# Shaping a minibinder against a GIY-YIG domain protein

The target was a GIY-YIG domain-containing protein from Thermofilaceae.

Target sequence: MPVLRLVDVTPDTLTLPRKPCVYALLWVRSGKPVPIPRVLAVDPKGILYIASTENLKRRVASNLLKHLQAARQGARTQHRMHAFVIALQYTGMIDKVREDELQLAYKQYPDILTAARVERAVLAAYMKRYGEPPPMNLYLSKKHLLTQPLQPDPELLEALGLPRAT

Starting binder sequence: SDSSRRDILLLLRAIVLAMGFDDPEEVARIRPEVRRAFESNSEDDLERLLERLQRASRRYRRRRRRRR

Predicted starting complex, target first:
Amino acid sequence: MPVLRLVDVTPDTLTLPRKPCVYALLWVRSGKPVPIPRVLAVDPKGILYIASTENLKRRVASNLLKHLQAARQGARTQHRMHAFVIALQYTGMIDKVREDELQLAYKQYPDILTAARVERAVLAAYMKRYGEPPPMNLYLSKKHLLTQPLQPDPELLEALGLPRAT
Amino acid sequence: SDSSRRDILLLLRAIVLAMGFDDPEEVARIRPEVRRAFESNSEDDLERLLERLQRASRRYRRRRRRRR
Repeated sequence: MPVLRLVDVTPDTLTLPRKPCVYALLWVRSGKPVPIPRVLAVDPKGILYIASTENLKRRVASNLLKHLQAARQGARTQHRMHAFVIALQYTGMIDKVREDELQLAYKQYPDILTAARVERAVLAAYMKRYGEPPPMNLYLSKKHLLTQPLQPDPELLEALGLPRAT
Repeated sequence: SDSSRRDILLLLRAIVLAMGFDDPEEVARIRPEVRRAFESNSEDDLERLLERLQRASRRYRRRRRRRR
């Protein structure tokens, strides 16, 4: 599973696929995941956010990076911003997480439907372990996950330190 | 009651996150109480815990403003 520092991703050096992916934003400080306090336990893997996209390069370069830069320069929260950036601003975590502490982990899938089913399986496993979604996934409900098809990817779950289905 | 319990849990999660980076020892101290409230499935226990944490969060934010 590819992992890279978000600050190393630029329009001129961007090697991200223009393909469906599941991705995670990780908090890493001094080479170590930052433990994240959850209500029922501490997440030792530093998982801030989990999502899927039909085009990873576009989502990261055209939305995430641009909106994160704007927010750090004082732009107010807007509904069109990347959900991770909205959540960082709303929770106040934008003042705690440095840009050079963010890492992008991702895995490519054949199509967006597969990526969405894998994403939901990762989120379901996270909720099984911690009783809640990742801290920047503000508006995810357990009911929504249970009514959607899940397609667990054991390699991805293991890499994120999450429980496997069997 | 499921909707009310869910709302209480959402607010608890927000408070624990905010406090957990500023005062991880306090969050660690309350976690057994939070776990017991979750396990008992008692809306009254969760609501009392939420009210305690909301008061603590407000006092913490007020102290931060005064230190300017």

All structures and effects described here were computed predictions, and none was measured.

## The end of helix 1 and its neighbors on helix 2

Round 1 combined L12A, F21L, D22E and R31L. On binder helix 1, L12 grazed target V39, F21 lay against target W27, I36, P37, M93 and K96, and D22 formed a salt bridge with K96. On helix 2, R31 hydrogen-bonded to the backbone of target R38 and rested on L40 and A41. Introducing these mutations brought a steep decline in predicted binding. No reliable pose emerged. One plausible cause was that leucine could not supply R31's hydrogen bond.

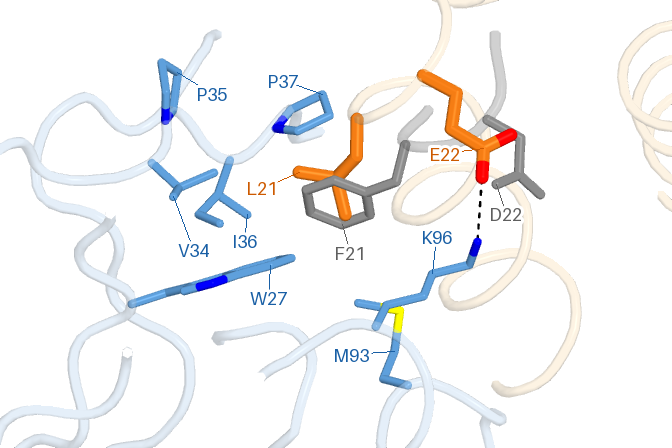
F21L and D22E near target W27, P37, M93 and K96, with old side chains gray, new ones orange and target residues blue. Throughout, dashed lines are the polar contacts of just the one model drawn; the discussion ignores those that don't recur across predictions.

Round 2 paired L12F with R31D, again changing the binder residues beside target V39 and the R38 backbone. With both acquired, the complex was predicted to be far less stable than with the parent, still the starting design. The binder could not be placed confidently. Short, negative aspartate was probably a poor donor substitute for arginine, though the added bulk at position 12 may also have mattered.

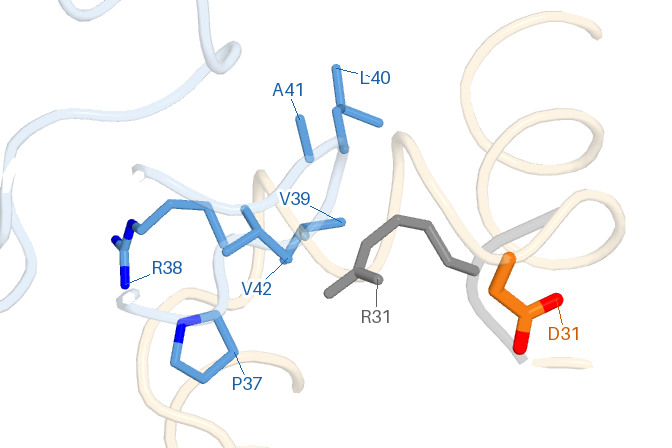
R31D, laid onto the parent's pose, near target R38, V39, L40 and A41.

Round 3 tried F21Q and F38Q, replacing the binder's rings at the target's W27 patch and, on helix 2, against target V39 and L40. Were these adopted, the target was expected to be held much more weakly. The pose was uncertain, perhaps because polar amides covered these largely nonpolar surfaces poorly.

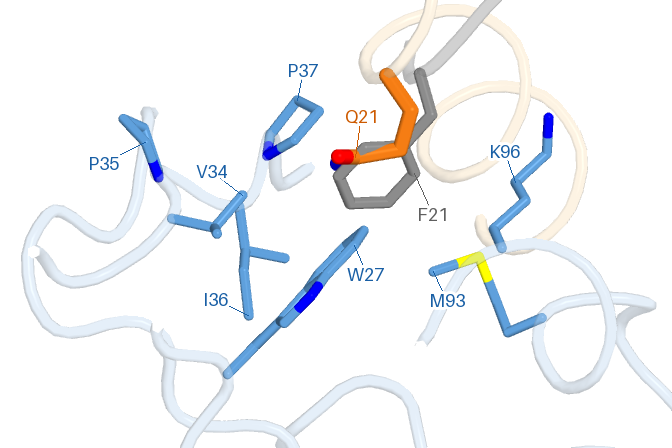
F21Q near target W27, I36, P37, M93 and K96.

Round 4 made F21V at the same patch and V34L on helix 2, where the binder's valine touched target V39. Due to this pair, the modelled interaction was greatly reinforced, and the variant became the parent. Binder V21 kept the ring's partners except I36, and L34 stayed on V39. Binder L10 now reached target Y90 and L138, and L17 reached M93, while R13 left V39. The reshaped hydrophobic face may have let helix 1 settle more snugly.

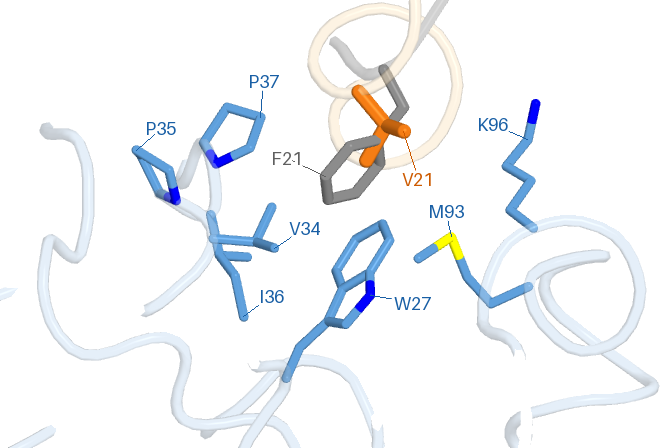
F21V near target W27, P37, M93 and K96.

## Along the face of helix 1

Round 5 combined L10V, L11I, G20F and R31I. Binder L10 had rested on target Y90 and L138, L11 had brushed Y90, G20 had skimmed P37, and R31 had bonded to the backbone of R38 and V39. After these mutations, the binder showed a large loss in predicted affinity relative to the parent. No trustworthy pose remained. Lost arginine hydrogen bonds or crowding at position 20 could each have been responsible.

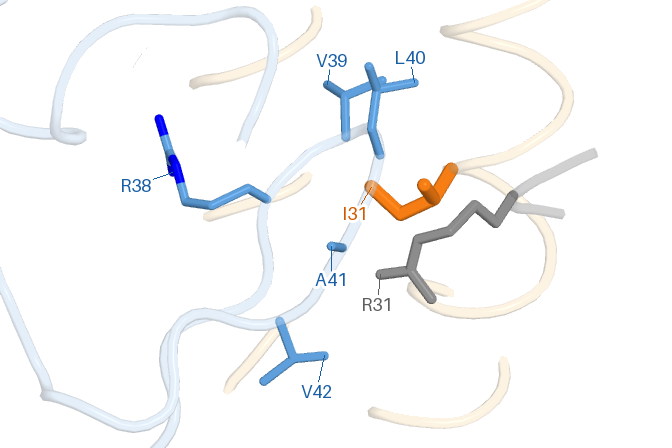
R31I, laid onto the parent's pose, near target R38, V39, L40 and A41.

Round 6 tested L10F, at the binder's contact with target Y90 and L138, and R13H, at its salt bridge with target E132. Introducing them gave a decline in predicted binding. Binder F10 kept the leucine's partners, while H13 touched V39 and hydrogen-bonded to E132. Binder L17 lost target T91, and L34 lost V39. Trading a charge pair for a hydrogen bond was a likely cost.

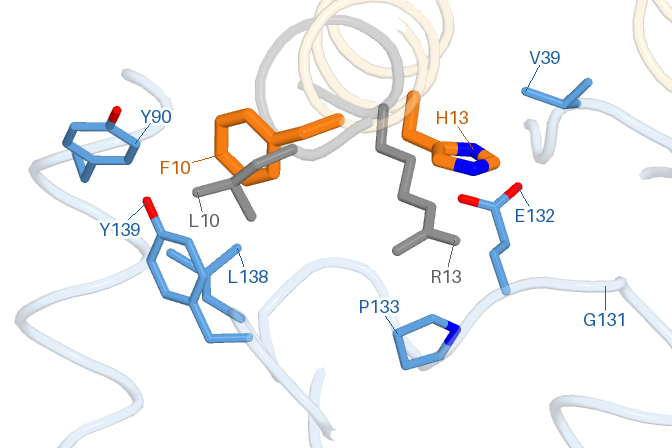
R13H and L10F near target V39, Y90, E132 and L138.

Round 7 made R13K and L34K, at the binder's contacts with target E132 and V39 respectively. Once the binder acquired both lysines, the computed complex was much less stable. It had no dependable pose. Lysine kept position 13 positive but lacked arginine's broad hydrogen-bonding head, and at position 34 it probably put a charge against a greasy surface.

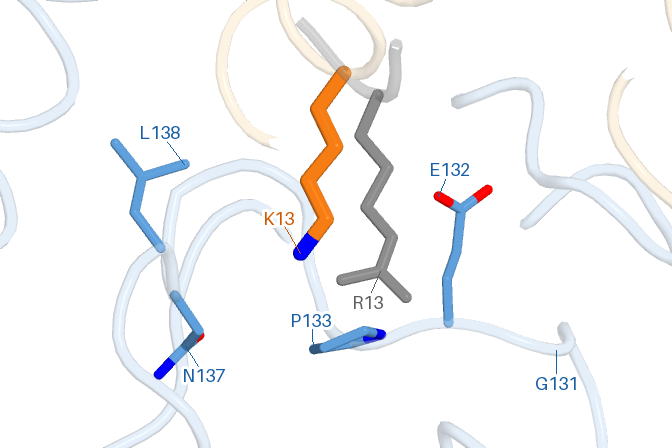
R13K near target E132, P133 and L138.

Round 8 revisited L10F, beside target Y90 and L138, with R66A on binder helix 3, where the arginine had no lasting target contact. With these adopted, the target was predicted to be held more weakly. Binder F10 gained no partner, A66 stayed clear of the target, and L17 shifted from target T91 to P37. The ring may have nudged this parent's helix unhelpfully, but the contacts did not settle the cause.

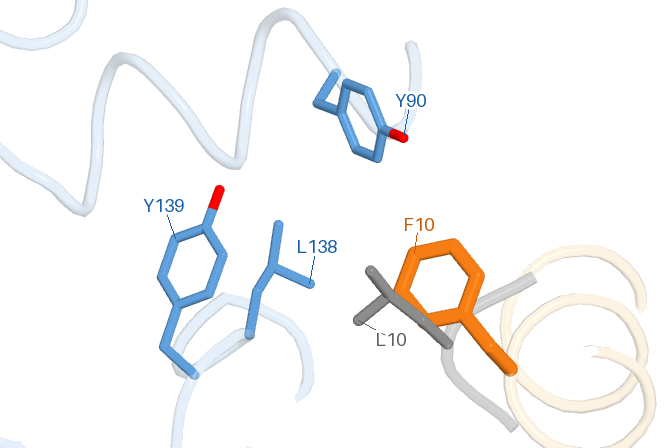
L10F near target Y90, L138 and Y139.

Round 9 paired L17F with G20R. Binder L17 had nestled among target T91, M93 and P135, and G20 had lain just against P37. Owing to these mutations, the predicted interaction was severely undermined. No convincing pose was found, possibly because two larger side chains crowded a stretch where the helix ran close to the target.

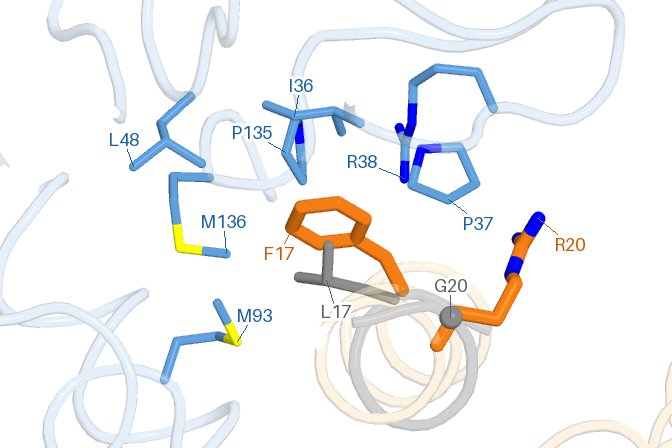
L17F and G20R near target P37, R38, M93 and P135.

Round 10 tried L9W and A14I on helix 1. Binder L9 had made no consistent contact, and A14 had only grazed target Y90 and T91. Afterward, the binder showed a gain in predicted affinity and replaced the parent. Its W9 reached target V39 and I14 packed against Y90 and T91, although L10 lost Y90 and L17 lost T91. The larger hydrophobic side chains probably filled unused space.

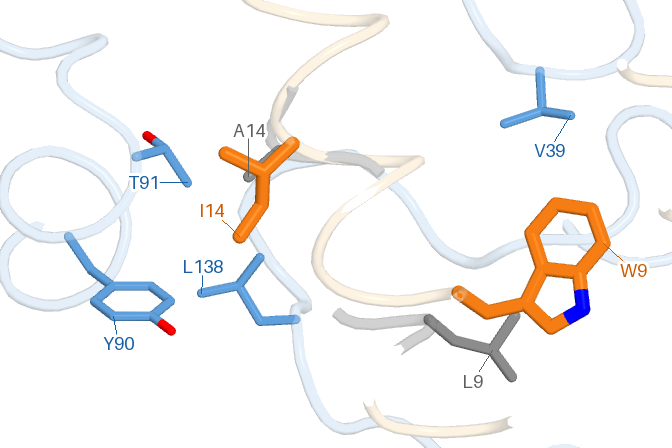
A14I and L9W near target V39, Y90, T91 and L138.

## The middle of the interface and its edges

Round 11 combined L17M and D22P, where the binder had touched target M93 and P135 and paired with K96. Introducing the two produced a sharp drop in predicted binding. The pose became unreliable. Proline may have distorted the backbone at the end of helix 1, and flexible methionine may have fitted less well than leucine.

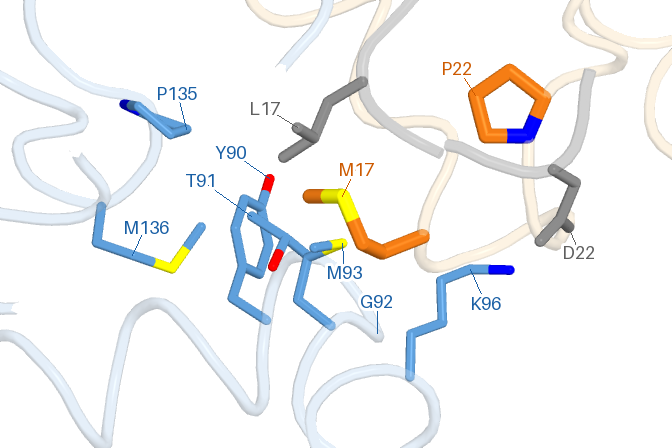
L17M and D22P, laid onto the parent's pose, near target M93, K96 and P135.

Round 12 made R13L and V27M. Binder R13 had lain on target E132 and P133, salt-bridging the former and hydrogen-bonding to the L138 backbone. Binder V27, on helix 2, had scarcely met target P37. With both mutations, the complex was expected to be far less stable. No clear pose survived, plausibly because leucine could make neither of arginine's polar bonds.

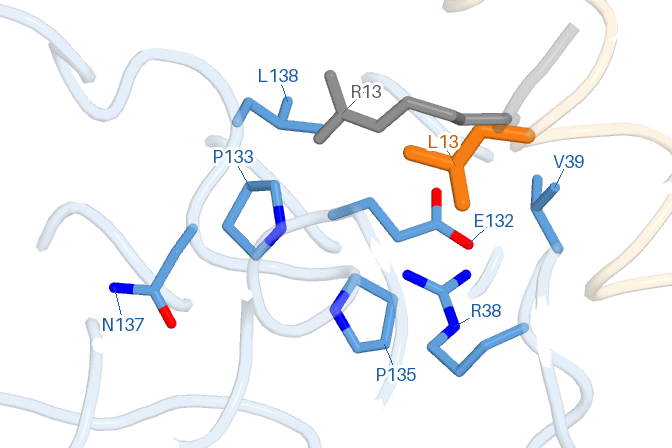
R13L near target E132, P133 and L138.

Round 13 tested L17K and F38L. Binder L17 had sat against target M93 and P135, and F38 against L40 and G131. Were the pair adopted, the modelled hold on the target would be much weaker. The binder had no settled placement. Burying a charge between methionine and proline was a likely penalty, though the lost ring could have contributed.

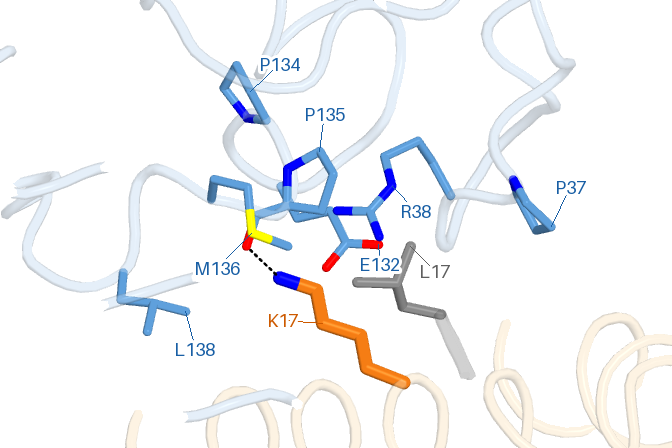
L17K near target P37, P135 and M136.

Round 14 paired A18K with D22A. Binder A18 had brushed target K96, the salt-bridge partner of D22. The predicted interaction was essentially undisturbed by these mutations, and the parent was kept. Binder K18 hydrogen-bonded to the backbone of target T91, while A22 made no regular contact. Either the new bond offset the lost bridge, or neither mattered much.

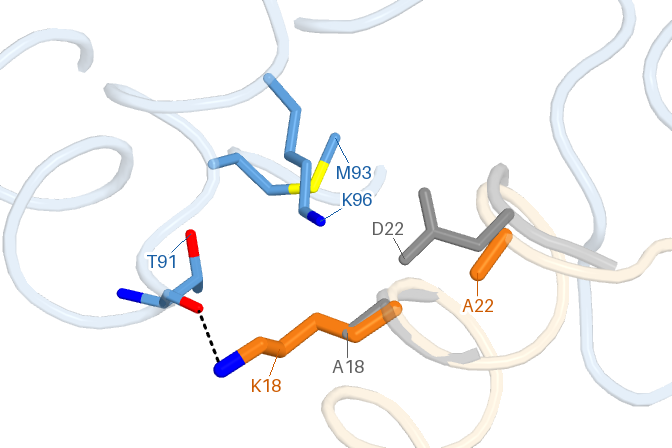
A18K and D22A near target T91, M93 and K96.

Round 15 made L17F and L34F, replacing the binder's leucines on target M93 and P135 and on V39. After this, the binder showed a loss in predicted affinity relative to the parent. Yet F17 added target W27, I36, P37, L48 and M136, and F34 stayed on V39. Binder I14 gained target L138 and the A18 backbone bonded to K96, while F38 lost G131. The extra contacts did not explain the decline, though the rings may have fitted only with strain.

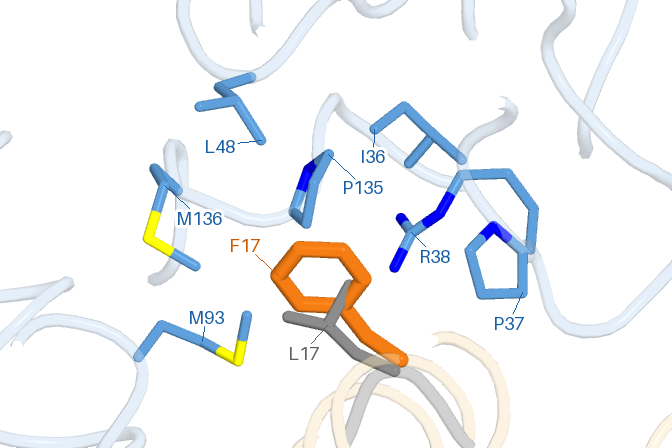
L17F near target I36, P37, L48, M93, P135 and M136.

## The flanks of the binding face

Round 16 combined L10F with A18Q. In this parent, binder L10 touched only target L138, and A18 grazed K96. Introducing them improved predicted binding, and both were carried forward. Binder F10 spanned target Y90, L138 and Y139, and Q18 hydrogen-bonded to the T91 backbone, while I14 lost T91 and R31 stopped packing on V39. Unlike in rounds 6 and 8, the ring reached Y139, perhaps helped by the W9 and I14 now nearby. The gain could equally have come from Q18.

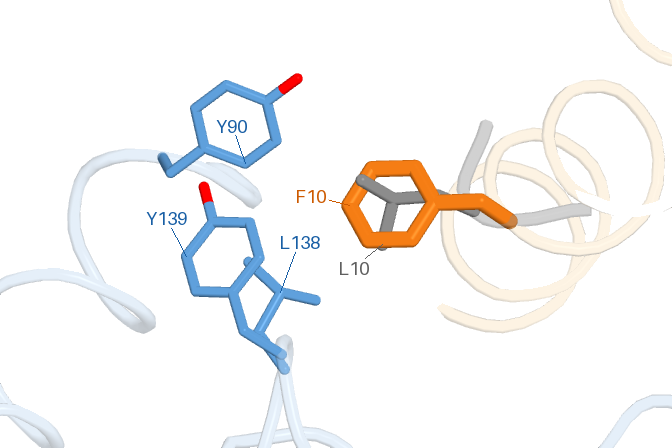
L10F near target Y90, L138 and Y139.

Round 17 brought together R5M, V21L, D22E and F38H. Binder R5 had lacked a stable contact, V21 had touched target W27, P37, M93 and K96, D22 had paired with K96, and F38 had rested on L40. With all four acquired, the complex was predicted to be more stable, making this the parent. Each position kept its contacts, and M5 made none. Binder W9 gained a hydrogen bond to the target G131 backbone, and L17 reached P37, suggesting a subtle reseating. L21 and E22, both part of round 1, thus appeared acceptable in this setting.

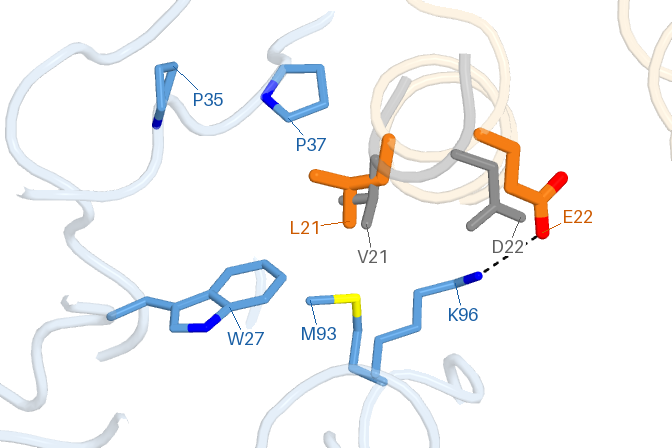
V21L and D22E near target W27, P37, M93 and K96.

Round 18 tried R13T and L34Y. Binder R13 had engaged target E132, P133 and the L138 backbone, and L34 had covered V39. With these adopted, the target was expected to be held far more weakly. Binder T13 kept only a hydrogen bond to E132, and Y34 remained on V39. Binder W9, F10 and I14 lost target L40, Y139 and Y90 respectively, suggesting that helix 1 loosened without its arginine or was displaced by the tyrosine.

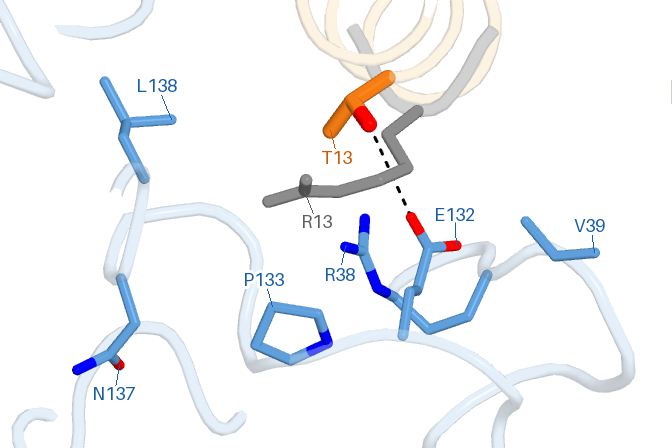
R13T near target E132, P133 and L138.

Round 19 made E26T on binder helix 2 and R62A on helix 3, neither site having a persistent target contact. These left the modelled interaction about the same, and the parent stood. The new residues also stayed off the target, which probably explained the indifference.

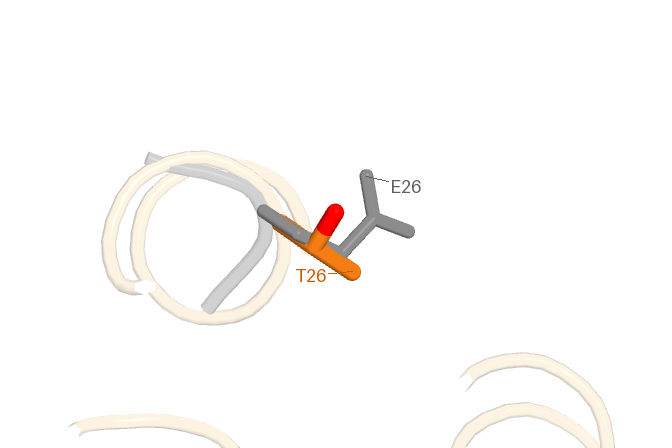
E26T, with no target residue close enough to be drawn.

## What the target favored

The best design came from round 17, carried R5M, L9W, L10F, A14I, A18Q, F21L, D22E, V34L and F38H, and was predicted with a confident interface to bind far better than the start.

Final binder sequence: SDSSMRDIWFLLRIIVLQMGLEDPEEVARIRPELRRAHESNSEDDLERLLERLQRASRRYRRRRRRRR

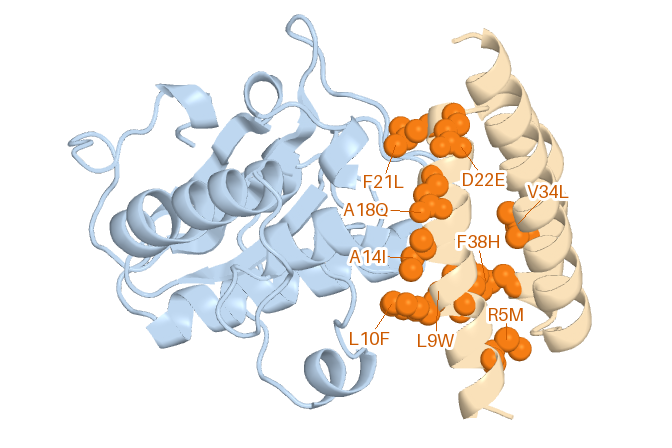
The whole final complex, with the target pale blue, the binder pale orange and side chains that differ from the start as orange spheres.

Because mutations always came in groups, preferences at single positions remained inferences. The predictions favored a hydrophobic binder face: W9 on target V39 and L40, I14 on Y90, V16 on P37 to V39, L17 on P37, M93 and P135, and L34 on V39. Binder position 21 suited valine or leucine against the W27 patch. Binder F10, against target Y90, L138 and Y139, featured in a gain only alongside W9, I14 and Q18.

They also favored keeping two binder arginines, R13 for target E132 and the L138 backbone, and R31 for the R38 and V39 backbone. Every variant replacing either fared worse. Binder R35 and Q18 added hydrogen bonds to the target L40 and T91 backbones, H38 offered a ring to L40, and an acid at position 22 paired with K96, although that bridge seemed dispensable.

The predictions argued against charge or aromatic bulk at binder positions 17 and 34, large side chains at 20, glutamine at both 21 and 38, and proline at 22. A close fit appeared to count for more than additional contacts.